Engineer: The target is Chlamydomonas prefoldin subunit 1: MASEQEEREKAFLELQDRAQTNVDLLRRVLQSERAATVTKQRMELVMAELKAVPDSAPIYQQIGRAYFLEPKAAVLKDGEETIKAATTEAEVCKKKMETLEKKLAETKKEMQELAKAS

The starting nanobody, numbered sequentially, is: QVQLQESGGGLVQAGGSLRLSCAASGSIFFLYFMGWYRQAPGKQREFVAISFGSDHIVAGSVKGRFTISRDNAKNTVYLQMNSLEPEDTAVYYCNVFISRRQYWGQGTQVTVSA

Predicted structure:
């Protein structure tokens, strides 16, 4: 009786710690997913503006504190690669969130079962 | 650093009600678990209730009588205690988990007279 209750209390605290860890990770992954989505959306707007610029117009990109002249085709290629990378990162984040949400749900169910014994 | 302040304790007659509050303050960005434990004189501390996300768990001994709720904007958790019994007499402690650390309040005394 007392030993069984002590083991349940220890198990409950362990599950609570595990759930907190998963929630902390879930929040970090959500922030990463949001950042990737913002990057994608911003670059899409930049790409739309750049497509309207004549091919002969000078295009400068800021790198650090300096501006460098770049061909339009190179800037467009860099932008497309950025959009692709951001899209992939957002997808990876969404898969991670699904896994963490499932683990969290399992932990909540275990906590509910342990609490019934009190 | 996180600080917890309980309030709402006091003396009440059996059958009465009390509402406990616990406000969390300090360097906190997000609280997932907020809950209540209690300790009667000469007994071990026991779980009462916990709120997490949109879910909650209440100990079987107080199910149907105690309700837990929270206001995330204020980082505050509440314990509504109805149909109080003398056996509910205890110091009630607020508890939160942040990054694998438990934080505890100073406790608020609840005394239920016959």
């Amino acid at each position: 009786m007392a030993s069984e209750q002590e083991e349940r209390e220890k198990a409950f605290l362990e599950l609570q710690d595990r759930a907190q860890t998963n929630v902390d990770l879930l929040r970090r992954v959500l922030q990463s997913e949001r950042a990737a989505t913002v990057t994608k959306q911003r670059m899409e707007l930049v790409m739309a503006e750049l497509k309207a610029v004549p091919d002969s117009a000078p295009i400068y990109q800021q790198i650090g504190r300096a501006y460098f002249l770049e061909p339009k085709a190179a800037v467009l290629k860099d932008g497309e690669e950025t959009i692709k990378a951001a899209t992939t990162e957002a997808e990876v984040c969404k898969k991670k969130m699904e896994t963490l949400e499932k683990k969290l749900a399992e932990t909540k169910k275990e906590m509910q079962e342990l609490a019934k014994a009190s | 650093q996180v600080q917890l302040q309980e309030s709402g304790g006091g003396l009440v007659q059996a059958g009465g009600s009390l509402r406990l509050s616990c406000a969390a303050s300090g360097s906190i960005f997000f609280l997932y678990f907020m809950g209540w434990y209690r300790q009667a004189p000469g007994k071990q501390r026991e779980f009462v209730a916990i709120s997490f996300g949109s879910d909650h768990i209440v100990a079987g001994s107080v199910k149907g009588r105690f309700t837990i709720s929270r206001d995330n904007a204020k980082n505050t958790v509440y314990l509504q205690m109805n149909s109080l019994e003398p056996e509910d007499t205890a110091v009630y402690y607020c508890n939160v988990f942040i990054s694998r650390r438990q934080y505890w309040g100073q406790g608020t005394q609840v005394t239920v007279s016959a």

Analyst: All structures and binding outcomes here are computer predictions, not measurements.

Engineer: Are F29M in CDR1 and F97G in CDR3 together expected to raise or lower affinity?

Analyst: They are expected to raise it, and the mutant becomes the template. Position 29 leaves target R27, and position 97 trades packing against target Q16, D17 and Q20 for a brush with Q20. Framework Y37 now reaches target E9, L13 and Q16. Less bulk may let it approach, but neither mutation can be credited alone.

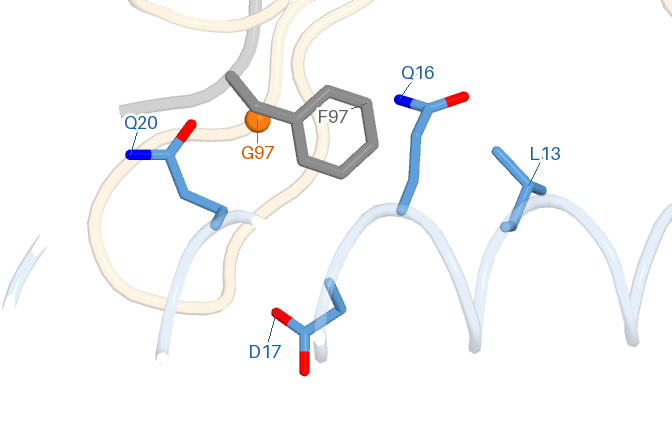
F97G near target L13, Q16, D17 and Q20, with the old side chain gray, the new orange and the target blue. The close-ups each come from a single predicted structure, whose polar contacts are dashed; the description keeps to bonds found in a majority of the models.

Engineer: Would F33L, in CDR1, be preferred over the template?

Analyst: Yes, it is predicted to bind better and is carried forward. Leucine keeps target A19 and Q20 and adds Q16, while binder Y32 gains target L104. The smaller hydrophobe may settle more easily against this helix.

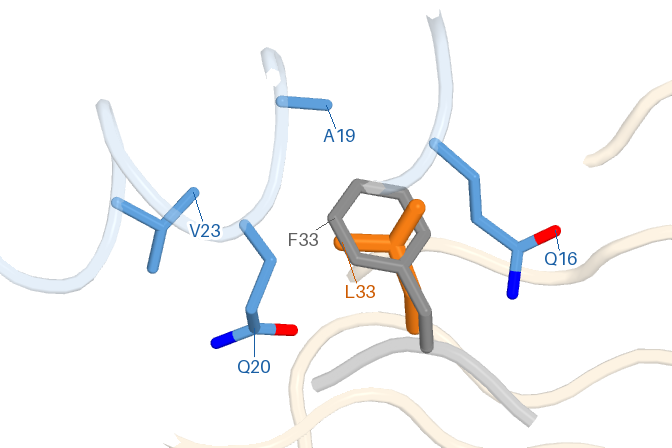
F33L beside target Q16, A19, Q20 and V23.

Engineer: How does L33D, with I98V in CDR3, alter the interaction?

Analyst: It is predicted to weaken greatly, with no reliable docking. I98 had no stable contact, so the likelier cause is burying a charge where L33 met target Q16, A19 and Q20.

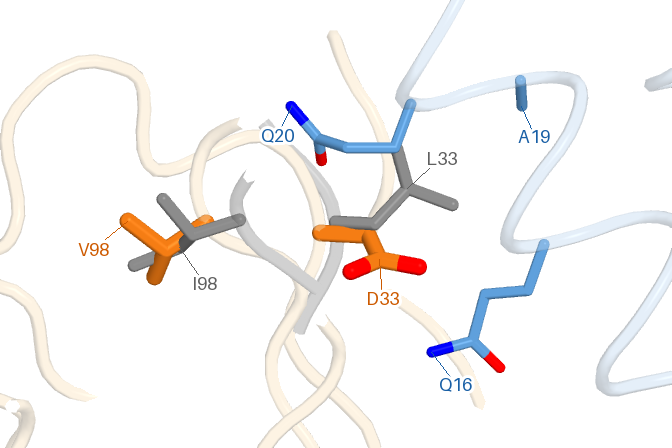
L33D and I98V overlaid on the earlier pose, near target Q16, A19 and Q20.

Engineer: Is binding enhanced by D55E in CDR2 with Q102D in CDR3?

Analyst: No, modelled binding falls sharply. E55 keeps the salt bridge to target K108, but position 102 loses its light contact with target Q16 and D17, and binder Q44 and G60 lose hydrogen bonds. Repulsion between the new aspartate and D17 is one possibility.

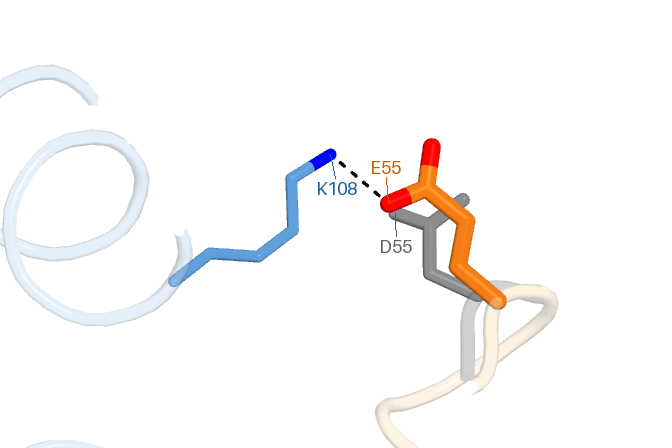
D55E beside target K108.

Engineer: Is I98L with S99Q, both in CDR3, positive, negative or null for affinity?

Analyst: Null, by prediction, so the template stays. L98 now grazes target Q20 and D24, while position 99 loses its faint contact with D24. Both side chains seem peripheral.

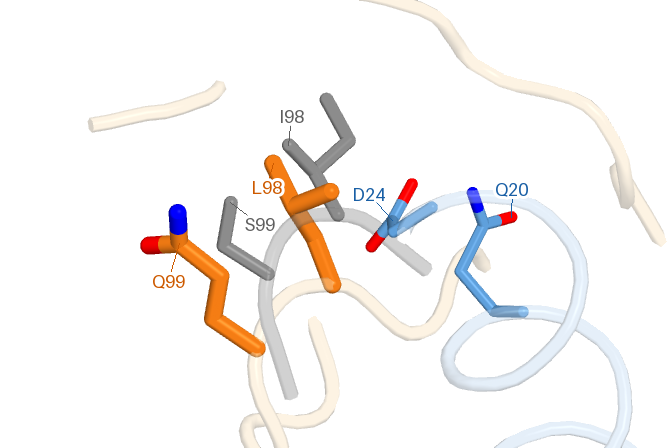
I98L and S99Q near target Q20 and D24.

Engineer: Should I50F, in CDR2, strengthen or weaken binding?

Analyst: It is expected to weaken it. Phenylalanine keeps target Q16 and M111 and adds F12, so the contacts don't explain the loss. The ring may be too bulky here.

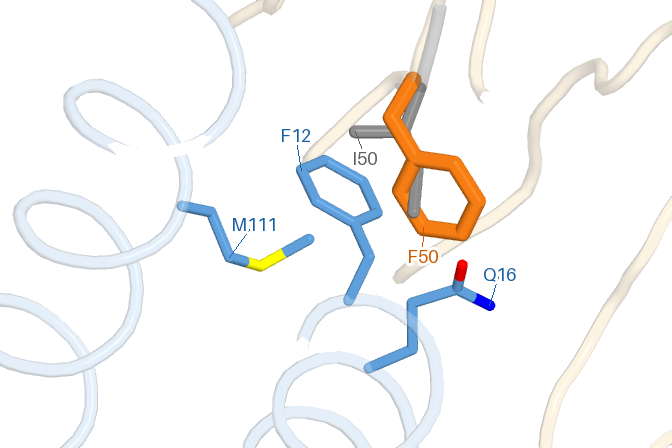
I50F among target F12, Q16 and M111.

Engineer: Would I57K, also in CDR2, be preferred?

Analyst: No, the template is predicted to bind far better, and the mutant has no dependable pose. I57 lies against target M111 and Q112. Lysine puts a charge on that hydrophobic contact, near target K108 and K116, which may repel it.

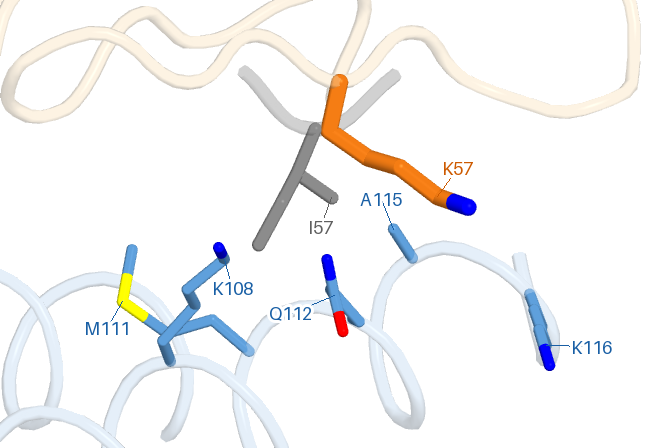
I57K near target K108, M111, Q112, A115 and K116.

Engineer: What does L33F, with V58I in CDR2, do to the interaction?

Analyst: The predicted interaction is diminished. Position 33 loses target Q16 and binder Y32 loses target L104, while position 58 still only skims target A115. Undoing the earlier F33L gain could account for this.

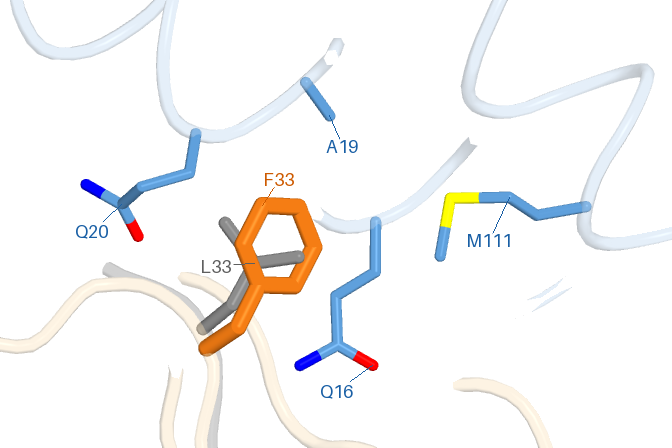
L33F near target Q16, A19, Q20 and M111.

Engineer: Does L33F with S99G enhance binding?

Analyst: Yes, predicted binding improves, making this the template. F33 rests on target Q16 and Q20. Where serine grazed target D24, the G99 backbone hydrogen-bonds to Q20, and binder Y32 gains hydrogen bonds to target D24 and R27. Only S99G separates this mutant from the weaker template that preceded F33L, so glycine appears responsible, perhaps by letting CDR3 bend closer.

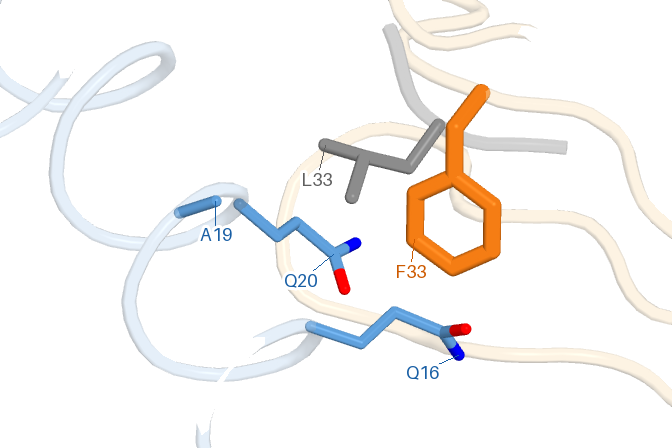
L33F beside target Q16, A19 and Q20.

Engineer: How would you rate F52L, in CDR2, for affinity?

Analyst: Most likely null in the model, so F52 stays. The ring spans target A19, Q20, V23, L104 and K108, whereas leucine meets only K108 and M111. Binder Y32 loses its hydrogen bonds, but new contacts from binder F30 to target Q20, V23 and D24 may compensate.

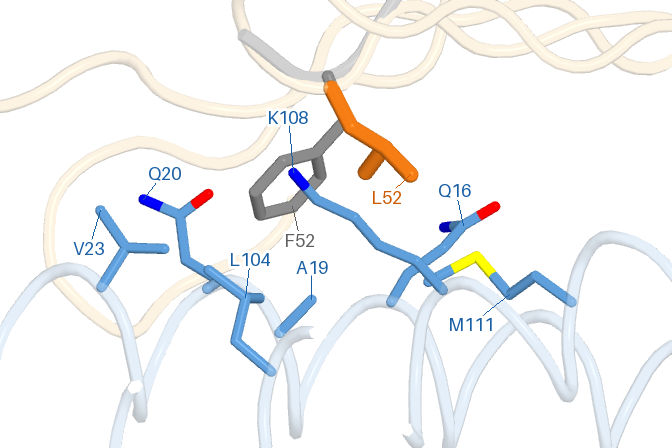
F52L among target Q16, A19, Q20, V23, L104, K108 and M111.

Engineer: Is I50D expected to raise or lower affinity?

Analyst: To lower it greatly, and no convincing complex is predicted. Aspartate is shorter than isoleucine and costly to strip of water, probably a poor match for the spot against target Q16 and M111.

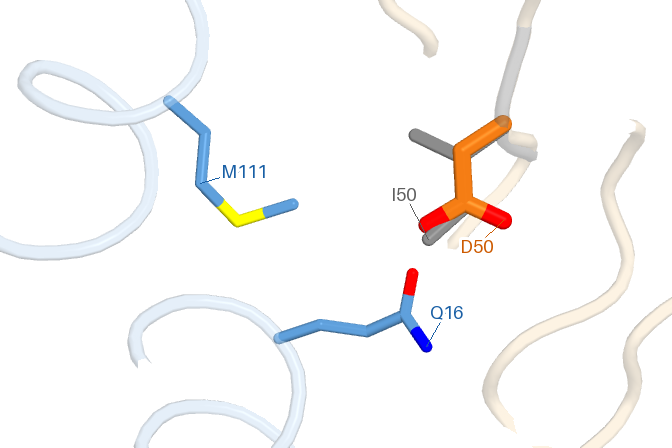
I50D overlaid on the earlier pose, near target Q16 and M111.

Engineer: Would V58L with A59F, in CDR2, be preferred?

Analyst: No, predicted binding is far worse and the pose becomes uncertain. Both original residues lightly touch target A115, and A59 also S118. Larger side chains may crowd the target's C-terminus, though either mutation could be responsible.

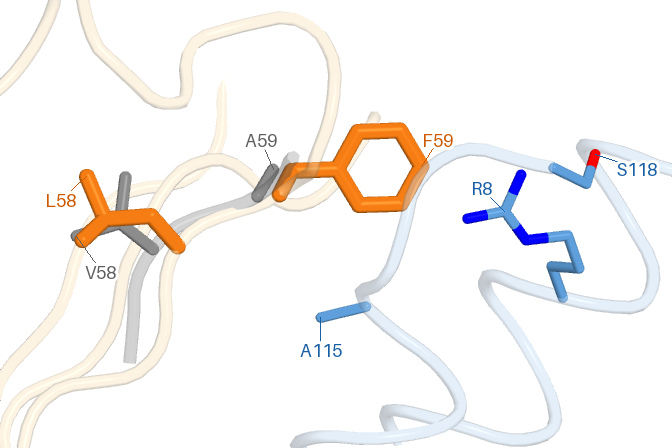
V58L and A59F near target R8, A115 and S118.

Engineer: How does N95H, in CDR3, change the interaction?

Analyst: It is predicted to be much weaker, without a settled pose. N95 hydrogen-bonds to target Q16, and the bulkier histidine ring probably cannot reproduce that geometry.

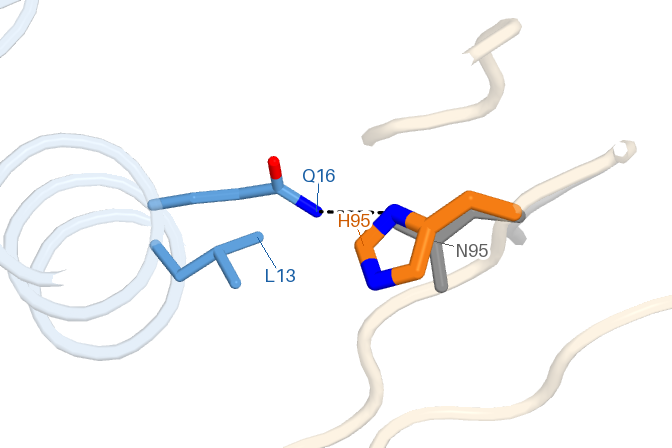
N95H beside target L13 and Q16.

Engineer: Is binding enhanced by Y32N, in CDR1?

Analyst: No, the prediction is weaker binding. Tyrosine lies against target V23 and D24 and hydrogen-bonds to D24 and R27. Asparagine keeps V23 and bonds to the target's Q20 backbone instead, apparently too short to replace those links.

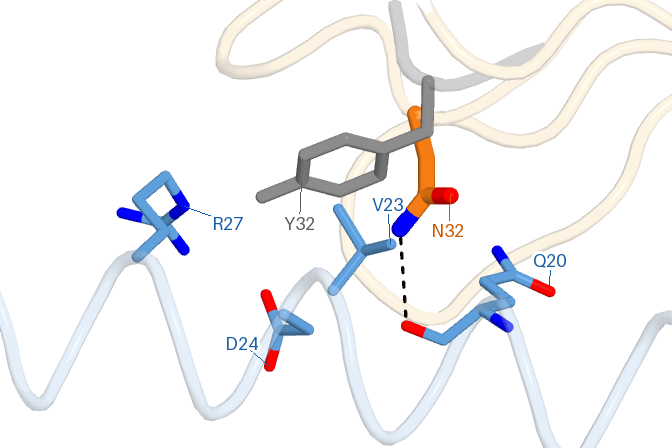
Y32N near target Q20, V23, D24 and R27.

Engineer: Is Y32E with D55F positive, negative or null?

Analyst: Strongly negative by prediction, with no trustworthy pose. Glutamate replaces the ring with a negative charge near target D24, and phenylalanine cannot keep the salt bridge to target K108. Either could do the damage.

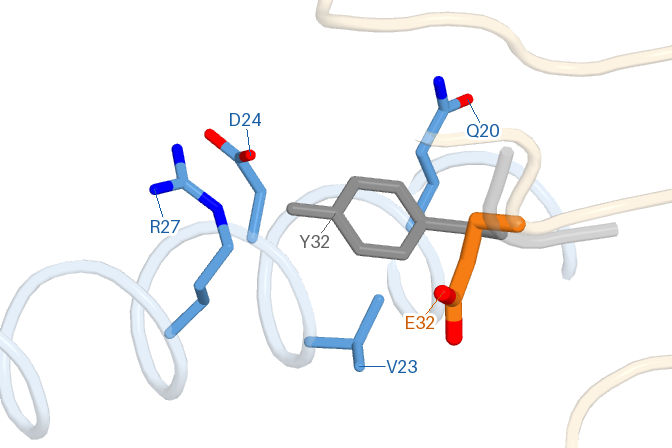
Y32E overlaid on the earlier pose, near target Q20, V23, D24 and R27.

Engineer: Should F30G, in CDR1, with G97F strengthen or weaken binding?

Analyst: They are expected to weaken it greatly. Position 30 swaps packing on target R27 for a backbone hydrogen bond. F97 regains target Q16, D17 and Q20, but binder Y32 loses D24 and R27. The loops may shift unfavorably, and the two effects cannot be separated.

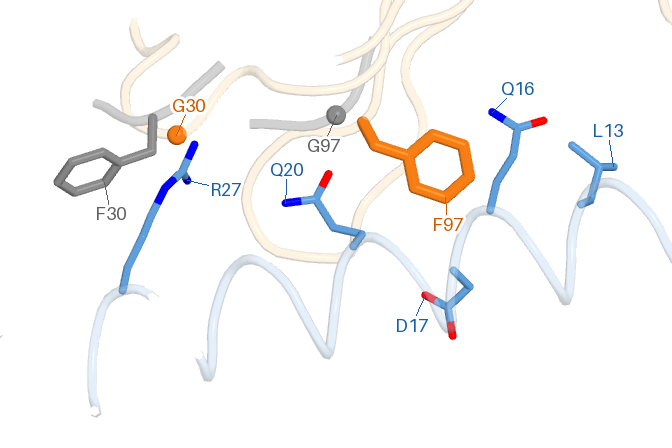
G97F and F30G near target L13, Q16, D17, Q20 and R27.

Engineer: Would F30D with V58M be preferred?

Analyst: No, the template is predicted to bind better. Despite its opposite charge, D30 only grazes target R27, where phenylalanine packed, and binder Y32 again loses its hydrogen bonds. M58 stays marginal at target A115, so the missing ring is the likelier cause.

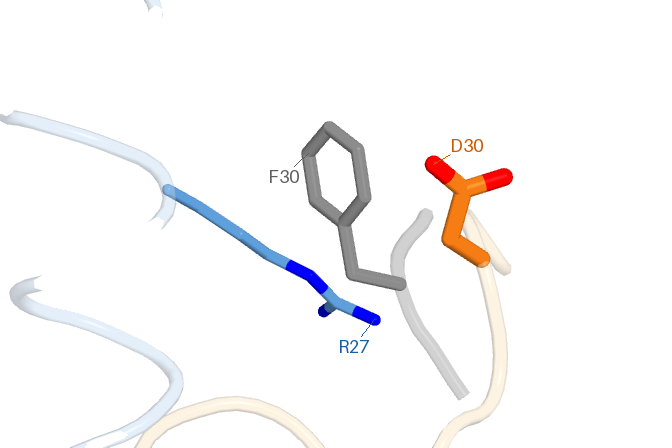
F30D beside target R27.

Engineer: Which design comes out best overall?

Analyst: The template carrying F29M, F97G and S99G, predicted to bind far better than the start: QVQLQESGGGLVQAGGSLRLSCAASGSIMFLYFMGWYRQAPGKQREFVAISFGSDHIVAGSVKGRFTISRDNAKNTVYLQMNSLEPEDTAVYYCNVGIGRRQYWGQGTQVTVSA

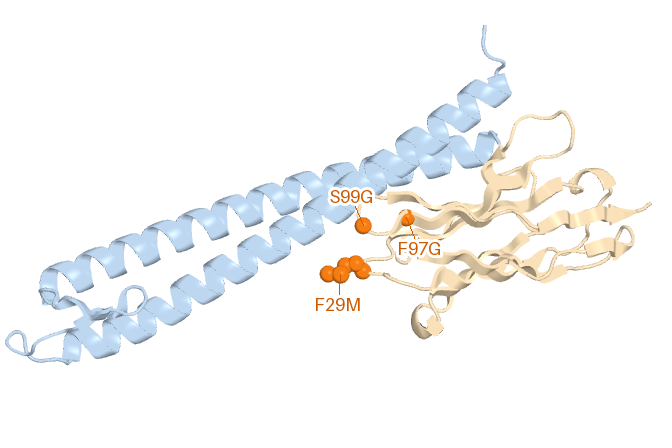
The final complex, with the target pale blue, the binder pale orange and side chains changed from the start as orange spheres.

Engineer: What does this target want from a binder?

Analyst: The predictions favor hydrophobic packing along its helices, secured by well-placed polar bonds. On the binder, that means aromatic F30 and Y32 toward target V23, D24 and R27, leucine or phenylalanine at 33, and I50 and I57 against target M111. Position 52 accepts phenylalanine or leucine. N95 bonds to target Q16, D55 pairs with target K108, and framework Y37, Q44, R45 and F47 cover the target's stretch from Q5 to Q16.

In CDR3, they favor glycine at 99, whose backbone reaches target Q20, and less certainly at 97. They disfavor charges at 33, 50 and 57, larger residues at 50 and 95, and shortening Y32. Added bulk at 58 and 59 and an acid at 102 are also suspect, though seen only in paired mutations.